Q: A leucine on one of the target's helices sits amid side chains from the nanobody's loops and framework. The target is the LXG domain of a WXG superfamily protein from Butyrivibrio.

Target sequence: MISNELKGELQNEIKILYQNYEQEAIKAYMPLIKALTNAVLPYTATGGKEIQNIIQGIQNGVEAYKHTDIIGMADALATALININERQWKV

Starting nanobody: EVQLVESGGGLVQTGDSLRLSCAASGSNLEIIVMAWFRQAPGKQRELVARVSDDDSTLYADFAKVRFTISRDTAKQTVYLQMSSLRPEDTAVYYCAVIINFNLYWGQGTQVTVSS

Backbone model:
């Protein structure tokens, strides 16, 4: 289950990235990506479209981070968050 | 190329212990999390336990008391120590590892617990 705390952290990071408060947002990005990865892992065995989209968002975010693509980083998290909100969390 | 090699399964009696191992081969691996899943006949594959690169752990309810996950970072290996085994623990046990944010599965190792 993706916690309300993690959802809130995702929302705040997306906001900060789009507002161009970049130094602290960039530092927080990869720890947040790792937290999301750990939270999604239990659901990877049963799959589903939303889980696949969250994983794709993680991978896109990592790639954007490598290129310091701030908008791409924010877009990747926003995509993941949409799929978190649409998914019924079944194991 | 990444390869996962599982070992340690087998046929045991109720009450026995087993230790499963899974080694990730390859160089320059950024291992994010290592995990064990299991799949009993006629059931879906389910998480048993996972350990993250900061050593935090998560256990399924059935595993919290009897199973211990651990890792050896130098060997890129995850272990599952299973104690007080029961017939309902009979399953194929799968190693799963996230490396560079990609998910890899082992081939599975059979654990059979006779009454």

How do they meet?

A: All structures and binding effects here are computed predictions, not laboratory measurements. That leucine, target Leu41, lies against the binder's Val33, Phe37, Arg50 and Ile98. CDR2 reaches target Lys34 and Asn38, while CDR3 extends to target Ile58, Gln59 and Val62.

Q: What does L103I do in the binder's CDR3?

A: It is predicted to impair binding severely. Leu103 rests against target Thr44, whereas the isoleucine variant cannot be placed reliably. Branching nearer the backbone may fit poorly here.

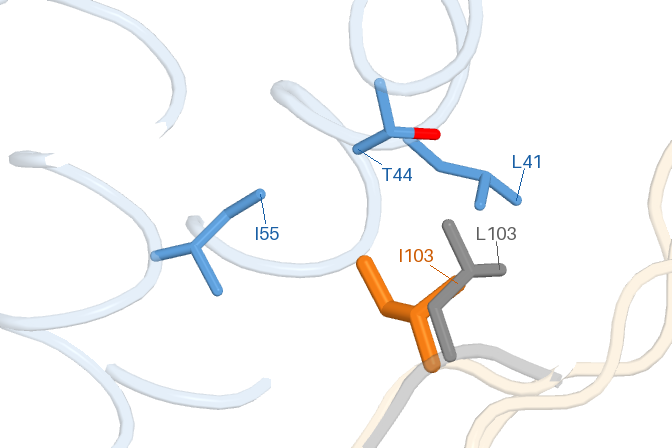
L103I beside target Leu41, Thr44 and Ile55, with the old side chain gray, the new one orange and target residues blue. Throughout, dashed lines are the polar contacts of just the one model drawn; some don't hold up in repeat predictions, and the text doesn't count them.

Q: And I98L, in the same loop?

A: This variant is predicted to bind far more weakly. Ile98 contacts target Thr37 and Leu41, but leucine yields no dependable arrangement. The two are equal in size, so shape probably matters.

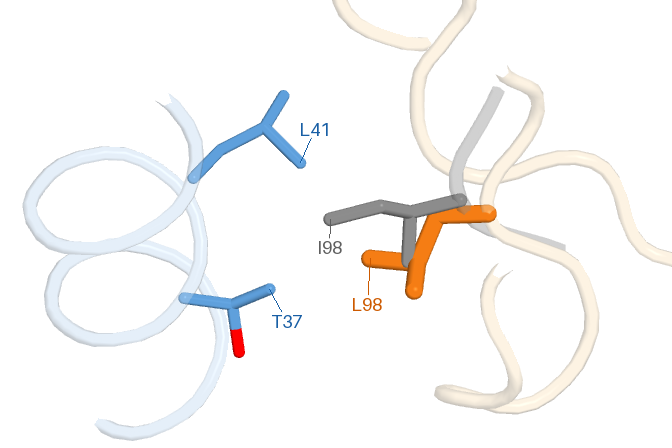
I98L with target Thr37 and Leu41.

Q: What about F101W, also in CDR3?

A: It is predicted to improve binding and becomes the running best. Tryptophan keeps phenylalanine's contacts with target Met30, Ile33, Lys34, Thr37, Ile58 and Val62, and adds a backbone hydrogen bond to target Gln59. Its larger ring plausibly fills this mostly hydrophobic patch better.

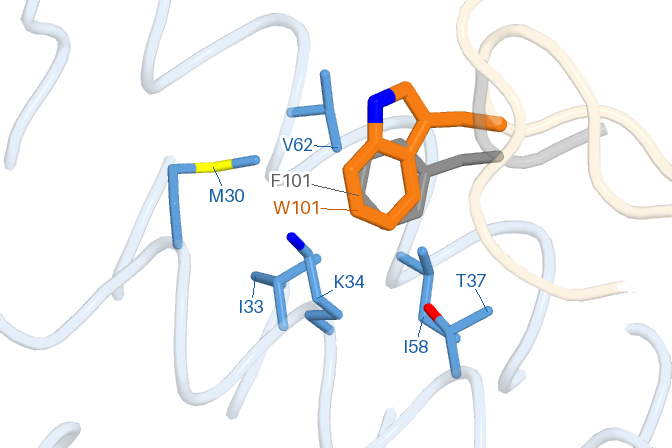
F101W among target Met30, Ile33, Lys34, Thr37, Ile58 and Val62.

Q: How does N102G+L103H fare next to that tryptophan?

A: The pair is expected to hurt badly. Asn102 hydrogen-bonds to target Gln59 and Leu103 touches target Thr44; with both replaced, no convincing complex emerges. Glycine may loosen the loop and histidine may be too polar, but their effects cannot be separated.

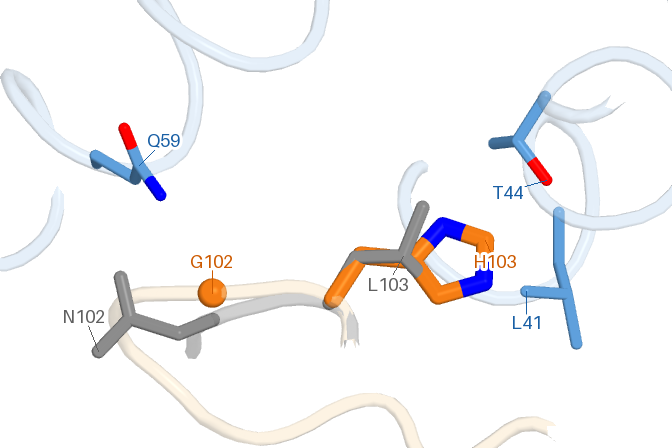
N102G+L103H overlaid on the earlier design's pose, with target Leu41, Thr44 and Gln59.

Q: And N102H alone?

A: Histidine is predicted to stabilize the complex, and joins Trp101 in the running best. It hydrogen-bonds to target Gln59 just as asparagine does, so the contacts do not explain the gain.

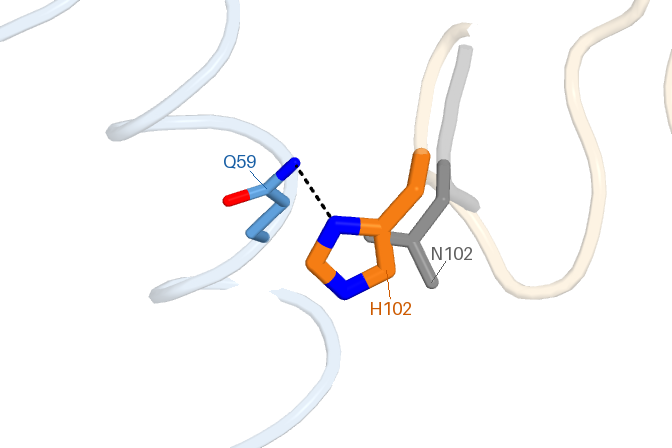
N102H with target Gln59.

Q: In CDR2, what comes of R50W?

A: Much weaker binding is predicted. In the running best, Arg50 hydrogen-bonds to target Asn38 and lies against it and Leu41. Tryptophan leaves the binder's placement uncertain, perhaps because a rigid ring cannot mimic arginine's flexible stem and polar tip.

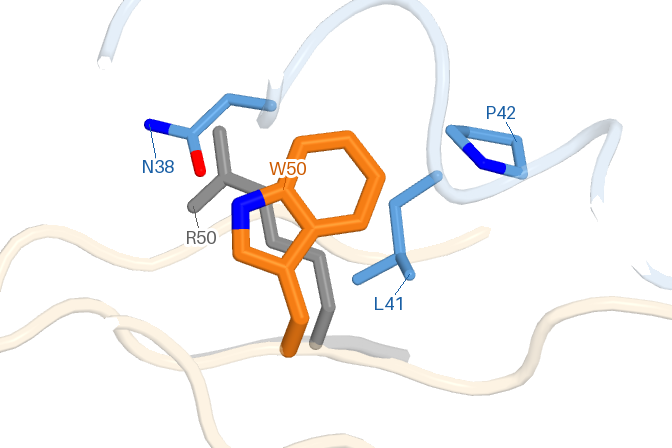
R50W with target Asn38, Leu41 and Pro42.

Q: What does H102P do in CDR3?

A: It is predicted to destabilize the complex greatly. Proline only grazes target Gln59, losing the hydrogen bond. Binder Trp101 leaves target Met30, gaining a hydrogen bond to target Thr37 and contacts with Leu41 and Thr44. Binder Val33 and Phe37 lose target Leu41 and Pro42, respectively. Proline's constrained backbone seems to reposition the loop.

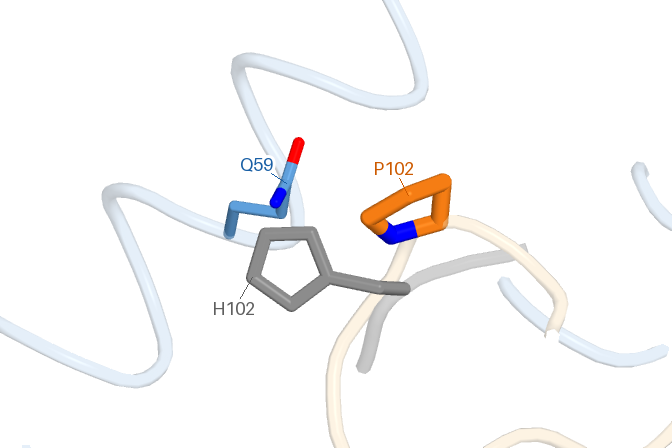
H102P with target Gln59.

Q: How about R50I?

A: This replacement is expected to hurt greatly, with no trustworthy docking. Isoleucine is hydrophobic like arginine's stem, but it is shorter and cannot supply the side-chain hydrogen bond to target Asn38, a likely cost.

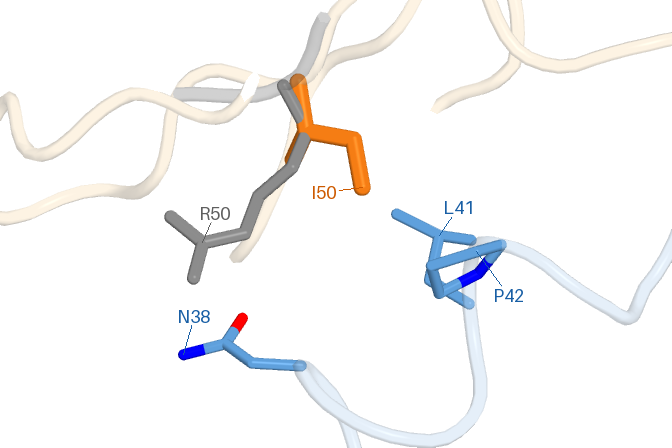
R50I with target Asn38, Leu41 and Pro42.

Q: And L103G?

A: Binding is predicted to be far weaker. Glycine removes the side chain that meets target Thr44 and may make CDR3 floppier; the binder finds no clear position.

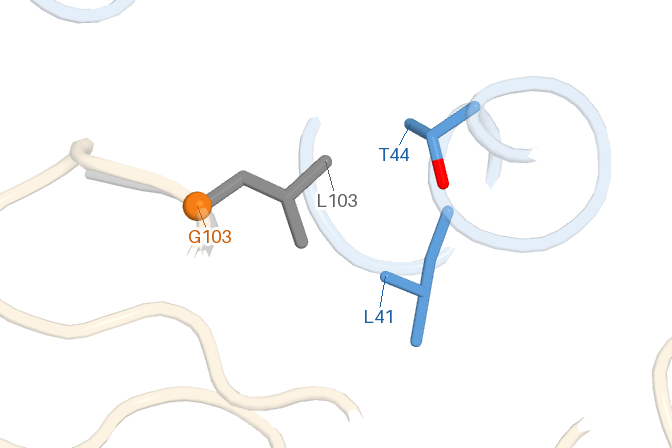
L103G overlaid on the earlier design's pose, with target Leu41 and Thr44.

Q: What happens with L103V?

A: Valine is predicted to impair binding sharply, again without a reliable complex. Like isoleucine, it branches near the backbone, and it may not reach target Thr44 as leucine does.

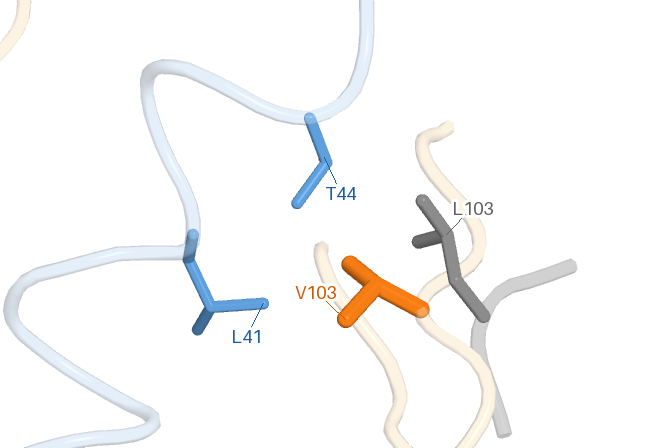
L103V with target Leu41 and Thr44.

Q: What is the prediction for R50Y?

A: It is predicted to destabilize the complex substantially. Tyrosine still lies against target Asn38 and Leu41, but the hydrogen bond to Asn38 disappears, and binder Ile98 loses target Thr37. This suggests that packing alone is insufficient at position 50.

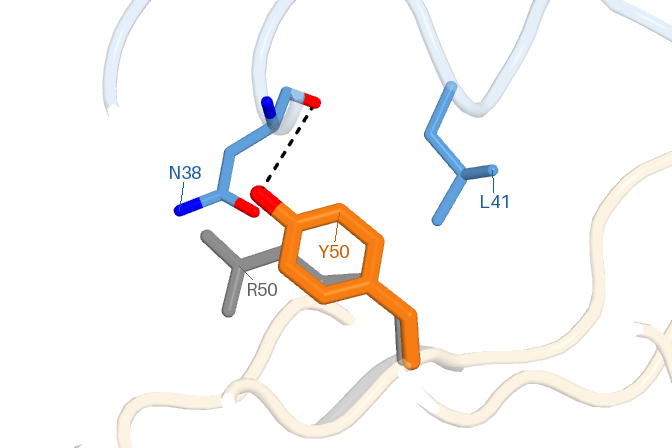
R50Y with target Asn38 and Leu41.

Q: In CDR1, what about V33N+A35D?

A: Together they are expected to hurt severely, and the docking becomes uncertain. Val33 sits against target Leu41, which Ala35 just brushes. Polar or charged groups probably suit that leucine poorly, though neither replacement is isolated.

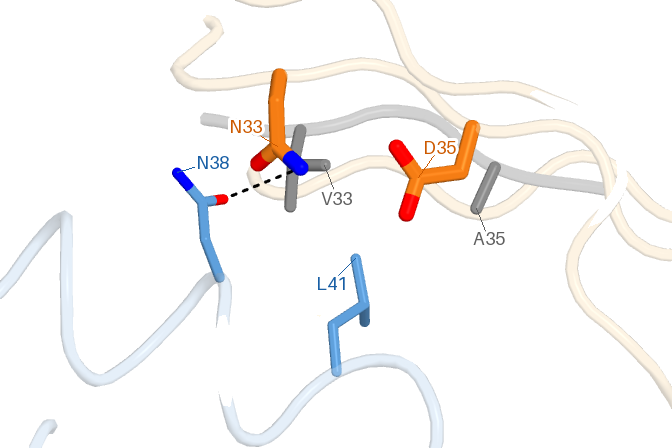
V33N+A35D with target Asn38 and Leu41.

Q: And I32D+V33L, in that loop too?

A: This variant is predicted to bind much more weakly, with no settled orientation. Beforehand, Ile32 skims target Lys34 and Thr37, and Val33 meets target Leu41. The new charge, the extra bulk or both could be responsible.

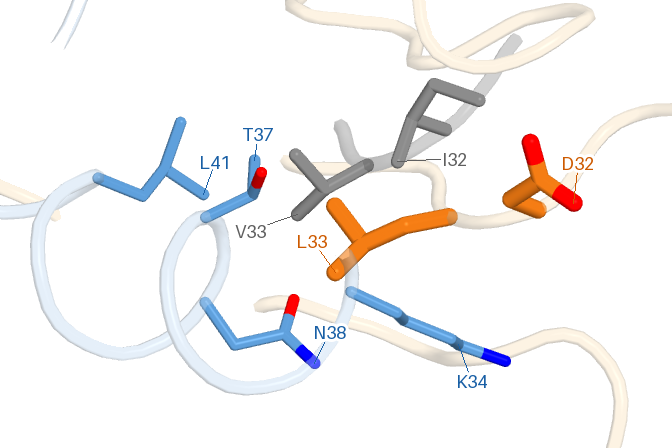
I32D+V33L with target Lys34, Thr37, Asn38 and Leu41.

Q: What does D53E do in CDR2?

A: It is predicted to impair binding. Glutamate keeps aspartate's packing and salt bridge with target Lys34. Binder Glu30 gains a salt bridge to that lysine and binder Ile32 settles against target Thr37, but target Asn38 loses its packing with binder Arg50 and its hydrogen bond with Ser52. The longer side chain may nudge CDR2 out of place.

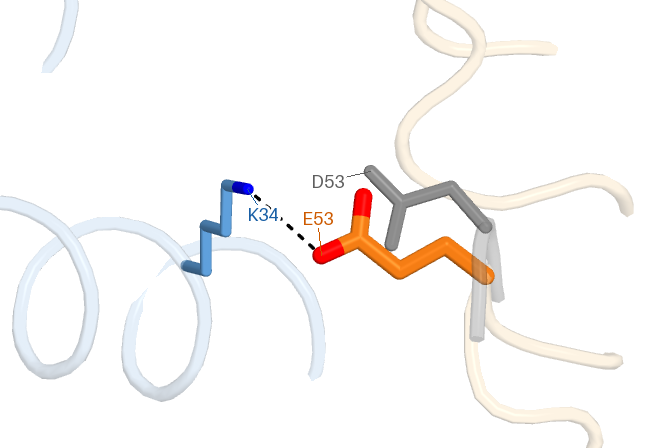
D53E with target Lys34.

Q: How does L29M+I98V, spanning CDR1 and CDR3, turn out?

A: The pair is expected to help, and both enter the running best. Neither leucine nor methionine at position 29 touches the target consistently, while Val98 keeps target Thr37 but gives up Leu41. These contacts leave the gain unexplained, and neither replacement can take sole credit.

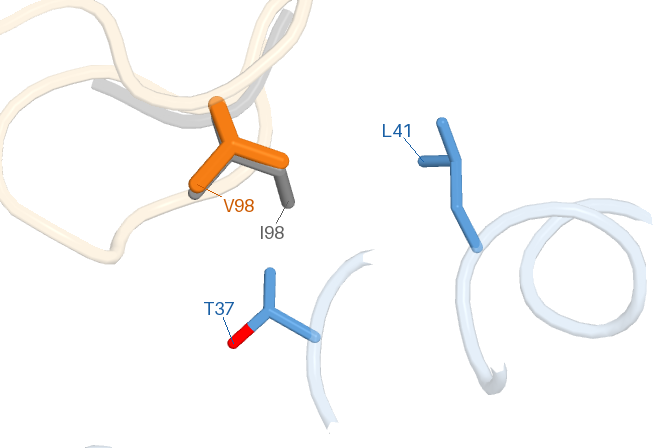
I98V with target Thr37 and Leu41.

Q: And W101H?

A: Histidine is predicted to destabilize the complex severely, leaving no credible placement. Smaller and more polar than tryptophan, it probably cannot cover the patch around target Met30, Ile33, Ile58 and Val62.

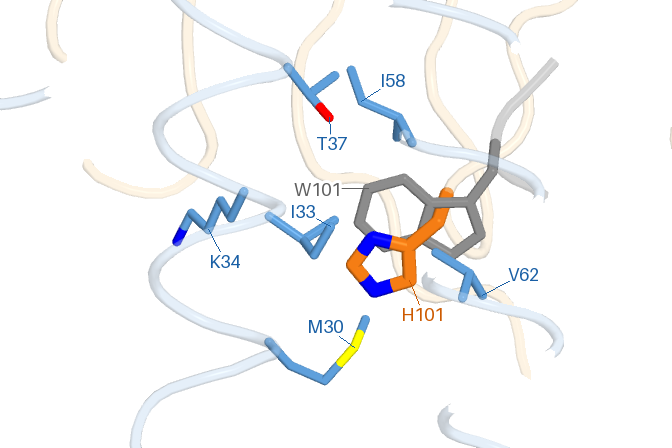
W101H among target Met30, Ile33, Lys34, Thr37, Ile58 and Val62.

Q: What about S52D in CDR2?

A: Predicted binding is about the same, so the running best keeps serine. Aspartate retains the hydrogen bond to target Asn38 and adds packing and a salt bridge with target Lys34, which also pairs with binder Asp54. The cost of drawing charges out of water may offset these gains.

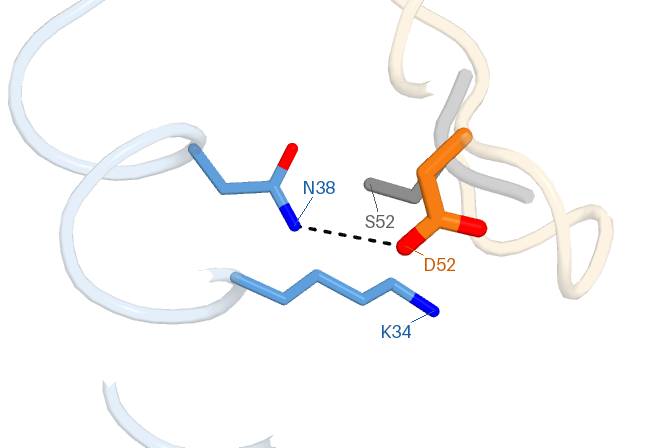
S52D with target Lys34 and Asn38.

Q: And S52F?

A: It is expected to hurt a great deal. Phenylalanine leans on target Lys34 and Asn38 but lacks serine's hydrogen bond. Binder Arg50 also loses its packing against target Asn38, and binder Val98 against target Thr37, so the ring may crowd the interface.

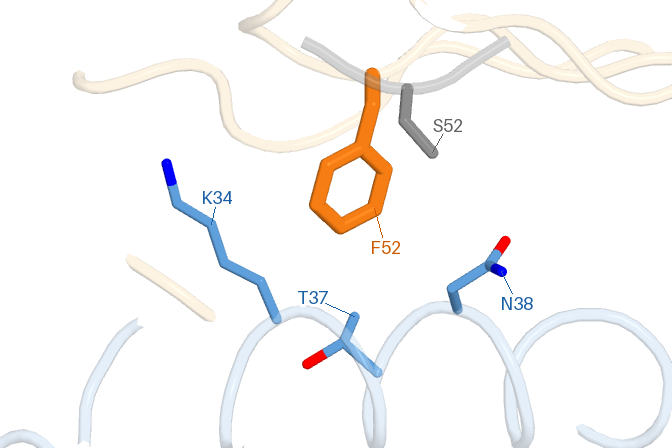
S52F with target Lys34, Thr37 and Asn38.

Q: What does L58R do in the binder's CDR2?

A: Far weaker binding is predicted. Binder Leu58 makes only glancing contact with target Pro42, and arginine has no lasting target contact. So small a contact change does not account for the loss.

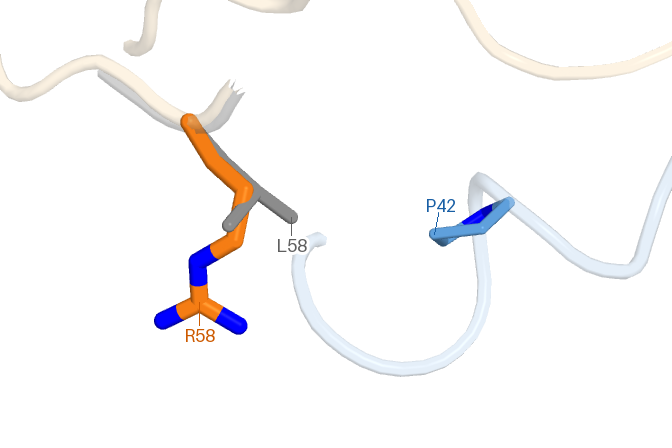
L58R with target Pro42.

Q: Which design is best overall?

A: The one carrying L29M+I98V+F101W+N102H. It is predicted to bind far more tightly than the starting nanobody, with moderate confidence in the modelled interface.

Final sequence: EVQLVESGGGLVQTGDSLRLSCAASGSNMEIIVMAWFRQAPGKQRELVARVSDDDSTLYADFAKVRFTISRDTAKQTVYLQMSSLRPEDTAVYYCAVVINWHLYWGQGTQVTVSS

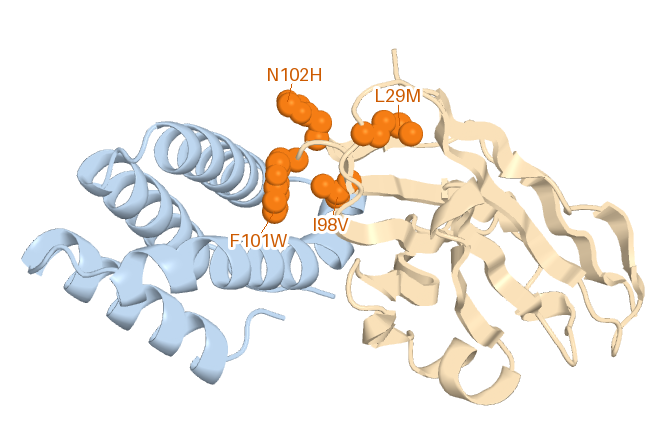
The whole final complex, with the target pale blue, the binder pale orange and side chains that differ from the start as orange spheres.

Q: What does this target want from a binder?

A: The predictions favor a large aromatic at binder position 101, where tryptophan covers the patch around target Met30, Ile33, Ile58 and Val62. They also favor leucine at 103 against target Thr44, and a beta-branched valine or isoleucine at 98 against target Thr37. Histidine is preferred at 102, although its hydrogen bond to target Gln59 is not among the final design's contacts.

Around target Leu41, Pro42 and Ala45, they favor close, largely nonpolar packing, supplied by binder Val33 and the framework's Phe37, Arg45, Leu47 and Trp105, though no variant probes those framework positions. In CDR2 they favor polar partners: Arg50 and a small hydrogen-bonding residue at 52 for target Asn38, and Asp53 for target Lys34.

In the binder, they disfavor aromatics or isoleucine at 50, phenylalanine at 52, arginine at 58, histidine at 101, proline at 102 and the polar pair at 33 and 35. Even conservative replacements such as L103I, I98L and D53E are expected to hurt, so side-chain shape and length deserve as much care as chemical class.